User: The target is an S1 family peptidase from Corynebacterium.

Target sequence: MHPAVAGFDKHGNKVGITAAHCGGPGTPVASLDNTKAGRIGTVARIGYGDISVIKFNKDVQLTRNYGRVSINRLGGVIPATGQQICKTGISTGTSCGPMLAISGPMLVSHLCGSFGDSGAPVYTRGRLVGIVNGGLFNLPSCRTPLQGPLHAPTGGTAWSVIKADLDDNGGVGAGFRLP

Starting binder: QESLRVKAIRRNKKGYRETILEDDDSGVRMILEQDKKGNLYLKFYTKDGDYEEYFFKASNLKPY

Predicted complex (target, then binder):
């Protein structure tokens, strides 16, 4: 499974929000971090803005921590163009770069990102502002900022869009809150 | 490490919103354009003024 932002919904479910390429509703989900766990949840639906809503098994432990970073707040601001934002991905770790634009549901940035980073939180000062989807314009990916500035801008889904989709749906993920 | 920084935000003659980035060390400029429909275009300029142009399509998203 790609990285997922974890929390609870208003129904008491344990929920993960990640990128949509995890498969359709009913697809079983396994942990990349604990292969002994087997299935840890199931895709409940694919949401607007190319996201996947996962319902975790009741025995899954949730965390606010993503690597060495804690996310303690959900949305409530839209990053300004040029504002530094960060992501913490499994493949490329934590890196930061400027927000560039909002295009419909898409948060466009110059964040460094590569294969395996889908679903990674995008945040500023501990506040979630989005989730990583992929690289734009069919340009080379970025494994480390040290390789230079000529890499694909990163496309992600803005958290405000995700929240609206979860709440408008009313099912799994509605009323999402951090653990 | 080299990174692009936002230097300006403007509108071009067609009314597209342009976010202009420059890497001071390499002289590379990147311009992200967004039209009123939300379509995205990307232009790279080298220090010497050569450039490449890209249009974003869903098929051009490389999933991570």
């Amino acid at each position: 499974m790609h990285p997922a932002v974890a929390g609870f919904d208003k129904h008491g479910n344990k929920v993960g929000i990640t990128a949509a390429h995890c498969g359709g509703p009913g697809t079983p989900v396994a942990s990349l971090d604990n292969t002994k766990a087997g299935r840890i949840g199931t895709v409940a639906r694919i949401g607007y803005g190319d996201i996947s809503v996962i319902k975790f098994n009741k025995d899954v432990q949730l965390t606010r921590n993503y690597g060495r970073v804690s996310i303690n707040r959900l949305g409530g601001v839209i990053p300004a163009t040029g504002q530094q934002i960060c992501k913490t991905g499994i493949s490329t770790g934590t890196s930061c770069g400027p927000m560039l634009a909002i295009s419909g549901p898409m948060l466009v940035s110059h964040l460094c990102g590569s294969f395996g980073d889908s679903g990674a939180p995008v945040y500023t000062r501990g506040r979630l502002v989005g989730i990583v989807n992929g690289g734009l314009f069919n340009l080379p990916s970025c494994r480390t900022p040290l390789q230079g500035p000529l890499h694909a801008p990163t496309g992600g889904t803005a958290w405000s869009v995700i929240k609206a989709d979860l709440d408008d749906n009313g099912g799994v993920g509605a009323g999402f809150r951090l653990p | 490490q080299e990174s692009l920084r936002v230097k300006a935000i403007r509108r071009n003659k067609k009314g597209y919103r342009e976010t202009i980035l420059e890497d001071d060390d390499s002289g590379v400029r990147m311009i992200l354009e967004q039209d009123k429909k939300g379509n995205l275009y990307l232009k790279f300029y080298t220090k010497d003024g050569d450039y490449e142009e890209y249009f974003f399509k869903a098929s051009n998203l490389k999933p991570y």

Reply: All structures and outcomes here are computed rather than measured, with each sequence change judged by how a model rates the predicted interface.

User: What happens with E2S, G38E and F44I in the binder?

Reply: This mutant comes out ahead in the prediction and becomes the incumbent. Loop residue E2 only grazed target P145, whereas S2 hydrogen-bonds to target H110 and the C96 backbone. In strand 4, E38 keeps the backbone bond to target S103 and adds one to the G104 backbone. I44 loosens the phenylalanine's hold on target L139 and L150. The new hydrogen bonds may outweigh that loss, though no swap is isolated.

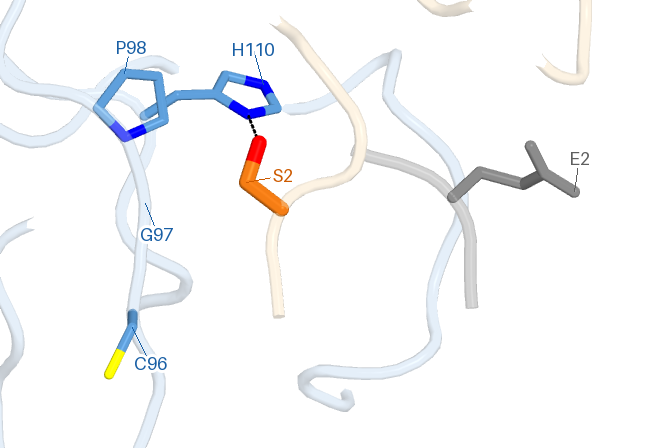
E2S beside target C96 and H110, with the old binder overlaid on the new pose, the old side chain gray, the new one orange and target residues blue. Dashes in these pictures mark polar contacts in a single prediction; the text goes by what most predictions agree on, which may be fewer bonds.

User: What about P63N with Y64H?

Reply: Predicted binding is much weaker. The binder's terminal Y64 nestled among target residues G113 to S118 and N133 to G135, hydrogen-bonding to their backbone. The smaller, more polar H64 finds no lasting partner, and N63 gives up the proline's contact with target H21. Binder K62 also loses its backbone bond to target G135, suggesting that the tail comes loose.

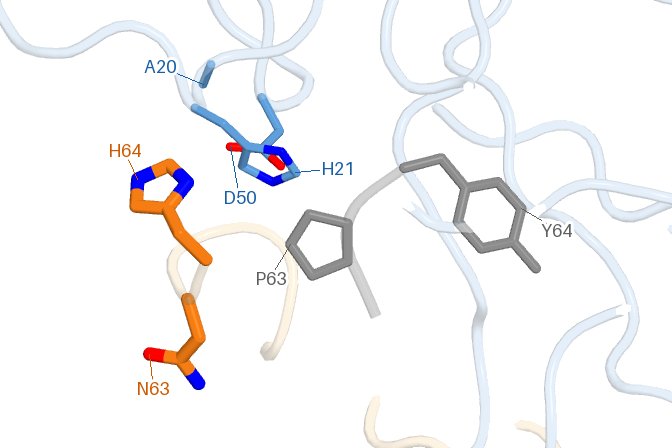
P63N and Y64H near target H21 and D50, with the old binder overlaid on the new pose.

User: And Y54K with L61V?

Reply: The prediction is essentially unchanged, so the incumbent stays. In strand 5, K54 largely gives up the tyrosine's contacts with target F137 and L139. In the tail, V61 keeps target L136 but no longer reaches N133 or G134. Binder I44, Y51 and E53 pick up contacts with target L139 or F137, which may compensate.

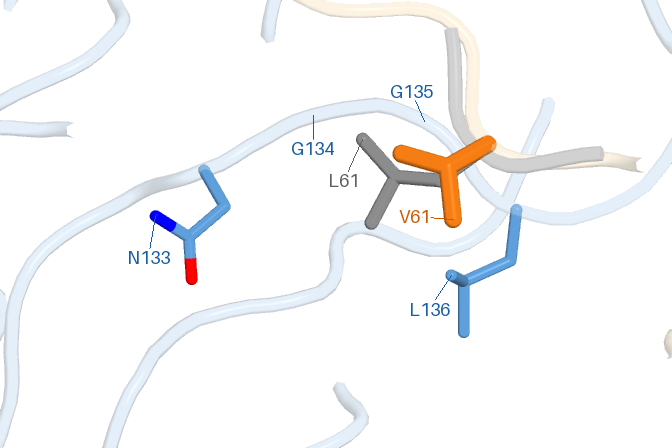
L61V with target N133, G134, G135 and L136.

User: How do S2I, R17Q and L42Y fare?

Reply: The mutant is predicted to bind worse. I2 loses the serine's bonds to target C96 and H110, and the shorter Q17 in strand 2 drops the arginine's bond to target T81. Y42 in strand 4 retains target F137 and P153 and adds L139, but that apparently cannot offset the missing polar contacts.

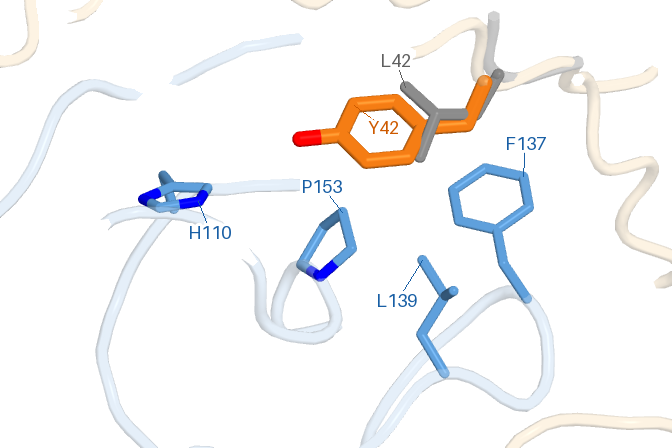
L42Y with target H110, F137, L139 and P153.

User: What do M30T, I44Y and Y54F do?

Reply: Together they come out behind in the prediction. M30 in strand 3 reached target L150, and the short threonine does not. Y44 now rests against L150, while F54 keeps the tyrosine's partners, target F137 and L139. Binder V28 also lets go of target P149 and L150, so thinner hydrophobic coverage there is a possible cause.

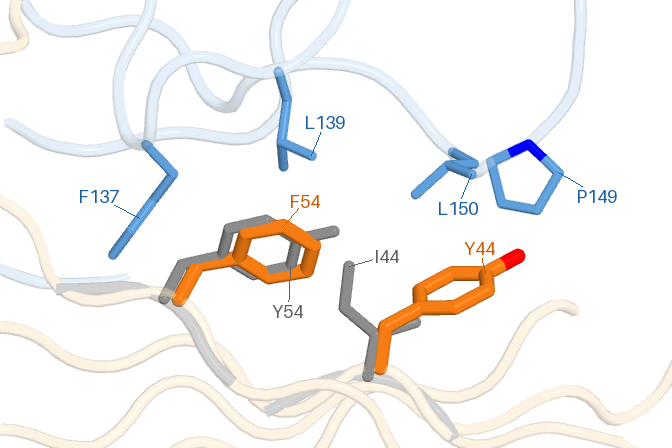
I44Y and Y54F with target F137, L139, P149 and L150.

User: Suppose we take M30N, L40I and Y64L.

Reply: Predicted binding falls sharply. The model cannot place this binder reliably, so its contacts cannot be read. In the incumbent, M30 meets target L150, L40 meets target S103 and F137, and Y64 fills its pocket. Losing the tyrosine's ring and hydroxyl is a plausible cause, but the other swaps may contribute.

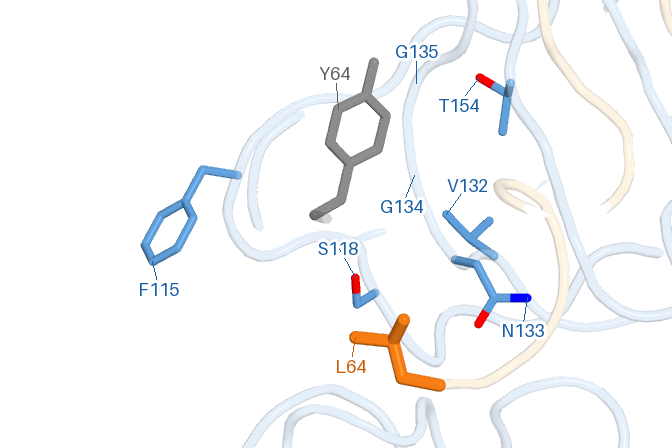
Y64L laid onto the earlier design's pose, near target F115, S118 and V132 to G135.

User: How about L42R with L61F?

Reply: This pair lands far behind in the prediction. R42 bonds to the target H151 backbone and keeps P153, but leaves F137 and brings a charge into a hydrophobic patch. F61 retains the leucine's contacts and adds target M106. Farther away, binder S2 and T19 lose bonds to target H110 and L100, hinting at a shifted fit.

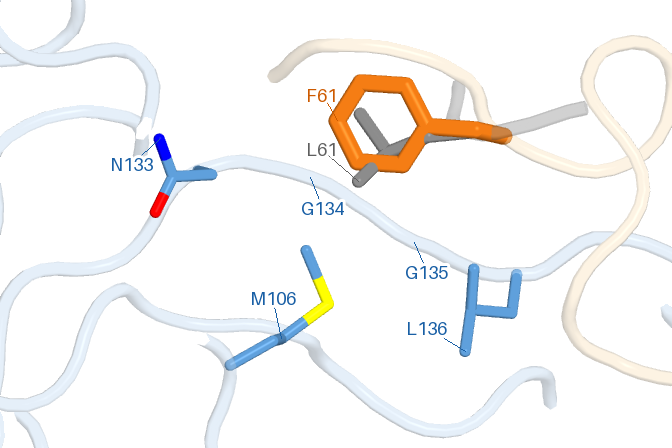
L61F with target M106 and N133 to L136.

User: What comes of S59G and K62I?

Reply: Predicted binding is stronger, and this mutant is the new incumbent. Loop position 59 has no persistent target contact as either serine or glycine. I62 preserves the lysine's backbone bond to target G135 and adds a hydrophobic contact with target F115. That is the visible explanation, although glycine might also help the loop turn.

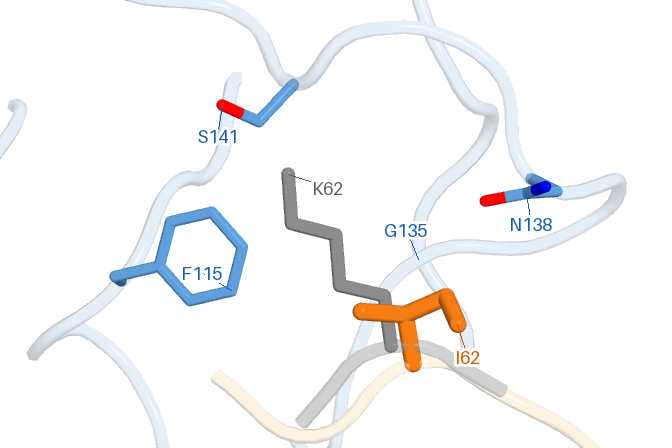
K62I with target F115, G135, N138 and S141.

User: And L32F together with Y64L?

Reply: The mutant is predicted to bind much worse. F32 in strand 3 keeps target L100 and F137 and adds A101 and V108. L64, however, merely brushes target H21 and N133, abandoning the tyrosine's pocket and hydrogen bonds. Extra contact on the sheet seems unable to replace that anchor.

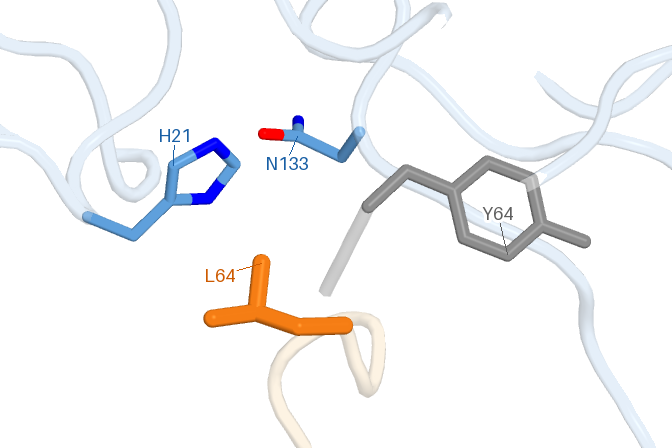
Y64L near target H21 and N133, with the old binder overlaid on the new pose.

User: Where do L21H and L61G end up?

Reply: They finish far behind the incumbent in the prediction. H21 in the binder's strand 2 still lies against target L100 and gains a bond to its backbone. G61 loses the leucine's contacts with target N133 and G134, and binder R17 loses its bond to target T81. With no side chain at 61, the tail may be too floppy, though the histidine could share the blame.

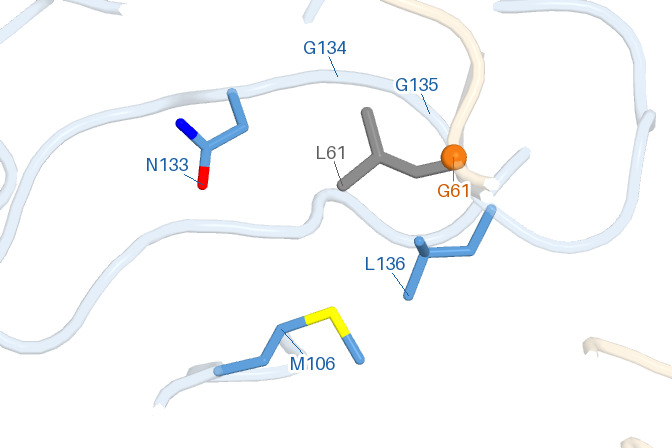
L61G with target M106 and N133 to L136.

User: What about L42M, F55L and I62V?

Reply: Predicted binding is weaker. M42 keeps target F137 and adds P153, position 55 only skims F137 either way, and V62 preserves the isoleucine's contacts with target F115 and G135. Binder I44 loses target L150, but other contacts appear, so the contacts do not clearly explain the result.

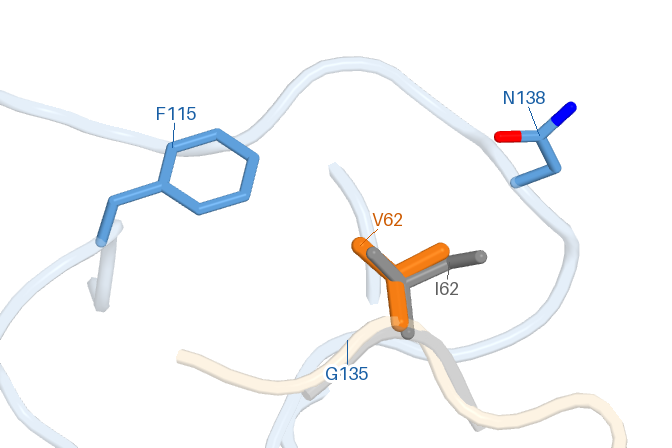
I62V with target F115, G135 and N138.

User: How does the mutant with Q34L, P63E and Y64F do?

Reply: It comes out behind in the prediction. F64 stays in the pocket but loses the tyrosine's bonds to the target G113 and G116 backbones. E63 bonds to target H21 yet sits near the like-charged target D50. L34 in strand 3 trades a bond to the target I102 backbone for contact with S103. The setback is smaller than with H64 or L64, suggesting that the six-membered ring does much of the anchoring.

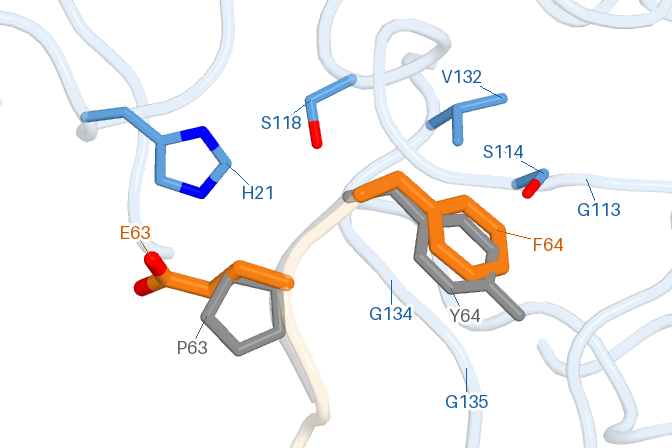
P63E and Y64F with target H21, G113, S114, S118, G134 and G135.

User: What is the effect of L4M and E38Q?

Reply: Predicted binding holds about level, and neither swap is kept. M4 in strand 1 still meets target H110 and also reaches P149. Q38 keeps the backbone bond to target S103, which needs no particular side chain. The negative charge at 38 appears dispensable.

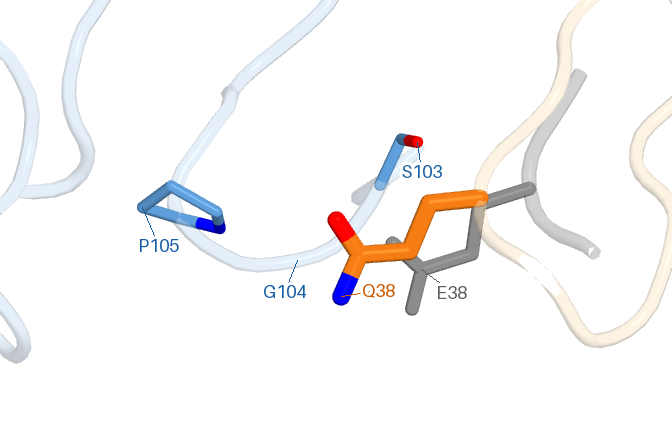
E38Q with target S103, G104 and P105.

User: And S2M, E38S and L61T?

Reply: This mutant is predicted to bind far worse. M2 moves toward target G148 and P149, surrendering the serine's bonds to C96 and H110. S38 retains the bond to target S103, while T61 leaves target N133 and G134 for M106. Both ends of the binder lose their usual grip, which may explain the size of the drop.

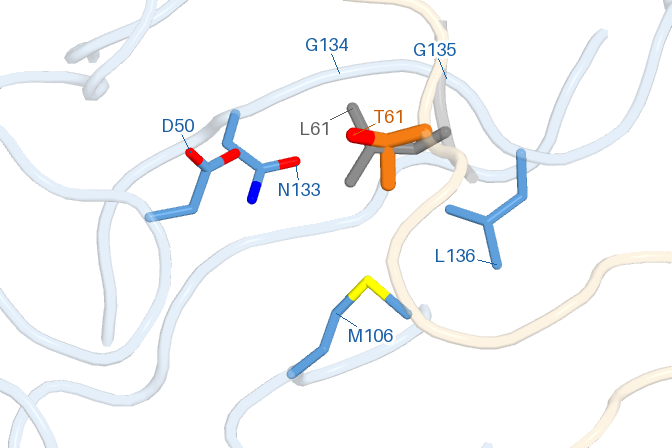
L61T with target D50, M106 and N133 to L136.

User: What happens with L40A, F55N and L61F?

Reply: Predicted binding is much weaker. In strand 4, the small A40 loses the leucine's contact with target F137. N55, like the phenylalanine before it, hardly meets the target. F61 shifts from target N133 and G134 toward M106, V108 and L136. Shrinking position 40 may leave a hydrophobic gap that the relocated ring cannot make up for.

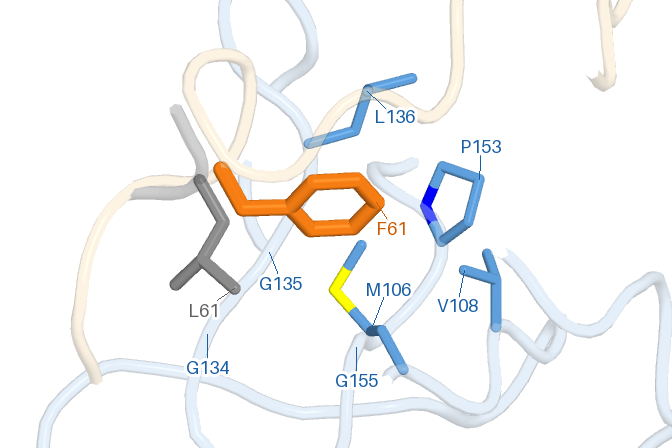
L61F with target M106, V108, G135, L136 and G155.

User: How about V28I with F56A?

Reply: The pair comes out ahead in the prediction and takes over as the incumbent. In strand 3, I28 touches target L150 where valine touched P149. In strand 5, A56 keeps target F137 but gives up M106 and L136. Binder L40 now reaches target L136, and Y54 reaches target N138. Removing the bulky ring may let its neighbors settle closer, though the gain could equally come from I28.

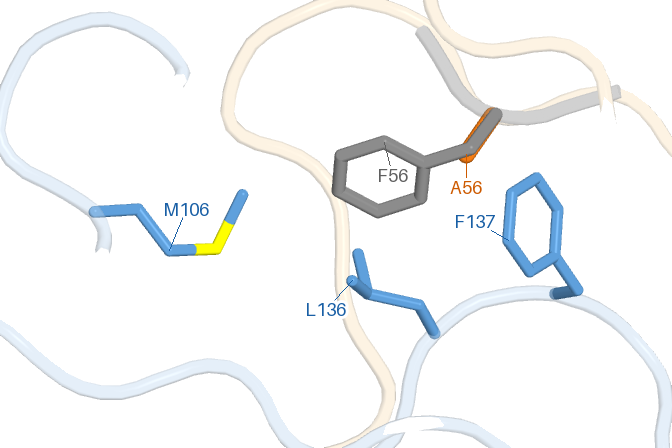
F56A with target M106, L136 and F137.

User: What do L4K and L40V give?

Reply: The mutant is predicted to bind worse. K4 stays against target H110 and adds hydrogen bonds to it and H151, but binder Q1 and S2 lose their bonds to target C96, and S2 its bond to H110. The lysine may be displacing them. The shorter V40 keeps target F137 but loses L136.

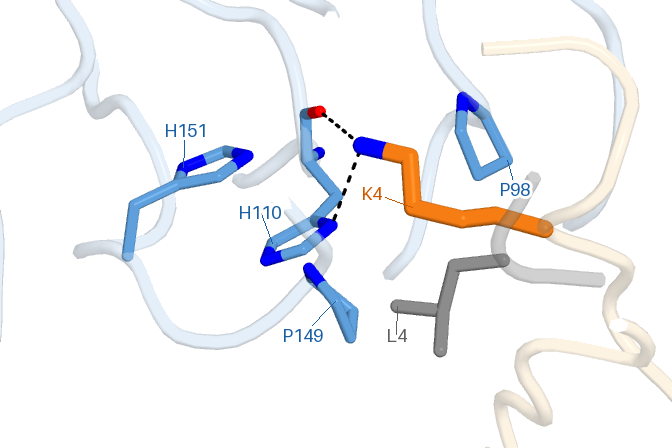
L4K with target P98, H110, P149 and H151.

User: And L61F with P63K?

Reply: The prediction shows little difference, so the incumbent stands. F61 keeps target N133 and exchanges G134 for D50, while K63 lies against target H21 as the proline did. Binder Y64 loses its backbone bond to target S118. Phenylalanine at 61 can thus be tolerated, so the earlier drops with it may reflect the accompanying swaps or the bulky F56 then present.

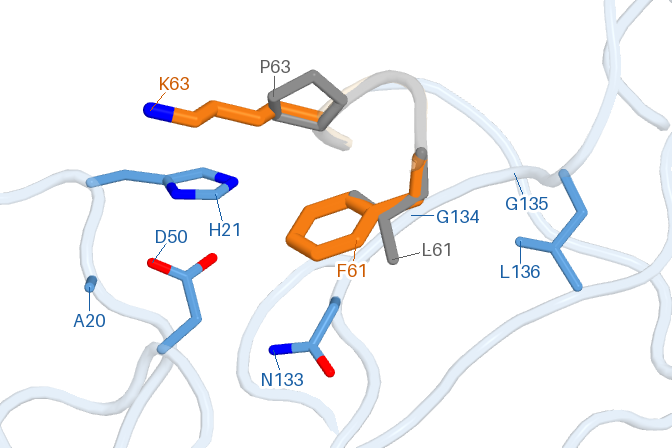
L61F and P63K with target H21, D50 and N133 to L136.

User: Which design is best overall?

Reply: It is the incumbent carrying E2S, V28I, G38E, F44I, F56A, S59G and K62I, which is predicted to bind far better than the starting binder, with a confidently modelled interface.

Final binder: QSSLRVKAIRRNKKGYRETILEDDDSGIRMILEQDKKENLYLKIYTKDGDYEEYFAKAGNLIPY

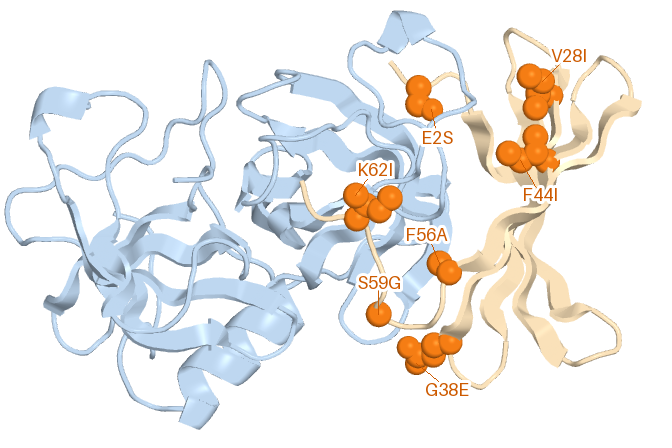
The final complex, with the target pale blue, the binder pale orange and side chains that differ from the start as orange spheres.

User: What does this target want from a binder?

Reply: Above all, the predictions favor a terminal tyrosine at 64, with its ring between target G113 to S118 and N133 to G135 and hydrogen bonds to their backbone. They favor a hydrophobic residue at 62 beside target F115, with its backbone bonded to G135, and a sizable hydrophobic one at 61.

On the binder's sheet, they favor leucines at 32, 40 and 42 around target F137, isoleucines at 28 and 44 against target L150, and a small residue at 56. Polar contacts complete the interface: binder S2 with target C96 and H110, R17 with T81, Q34 with I102, and the backbone of 38 with S103.

Since swaps always came in groups, the warnings are inferences. The predictions argue against replacing Y64, especially with histidine or leucine, and against glycine or threonine at 61, a shorter side chain at 40, a charge at 42, or a hydrophobic residue at 2.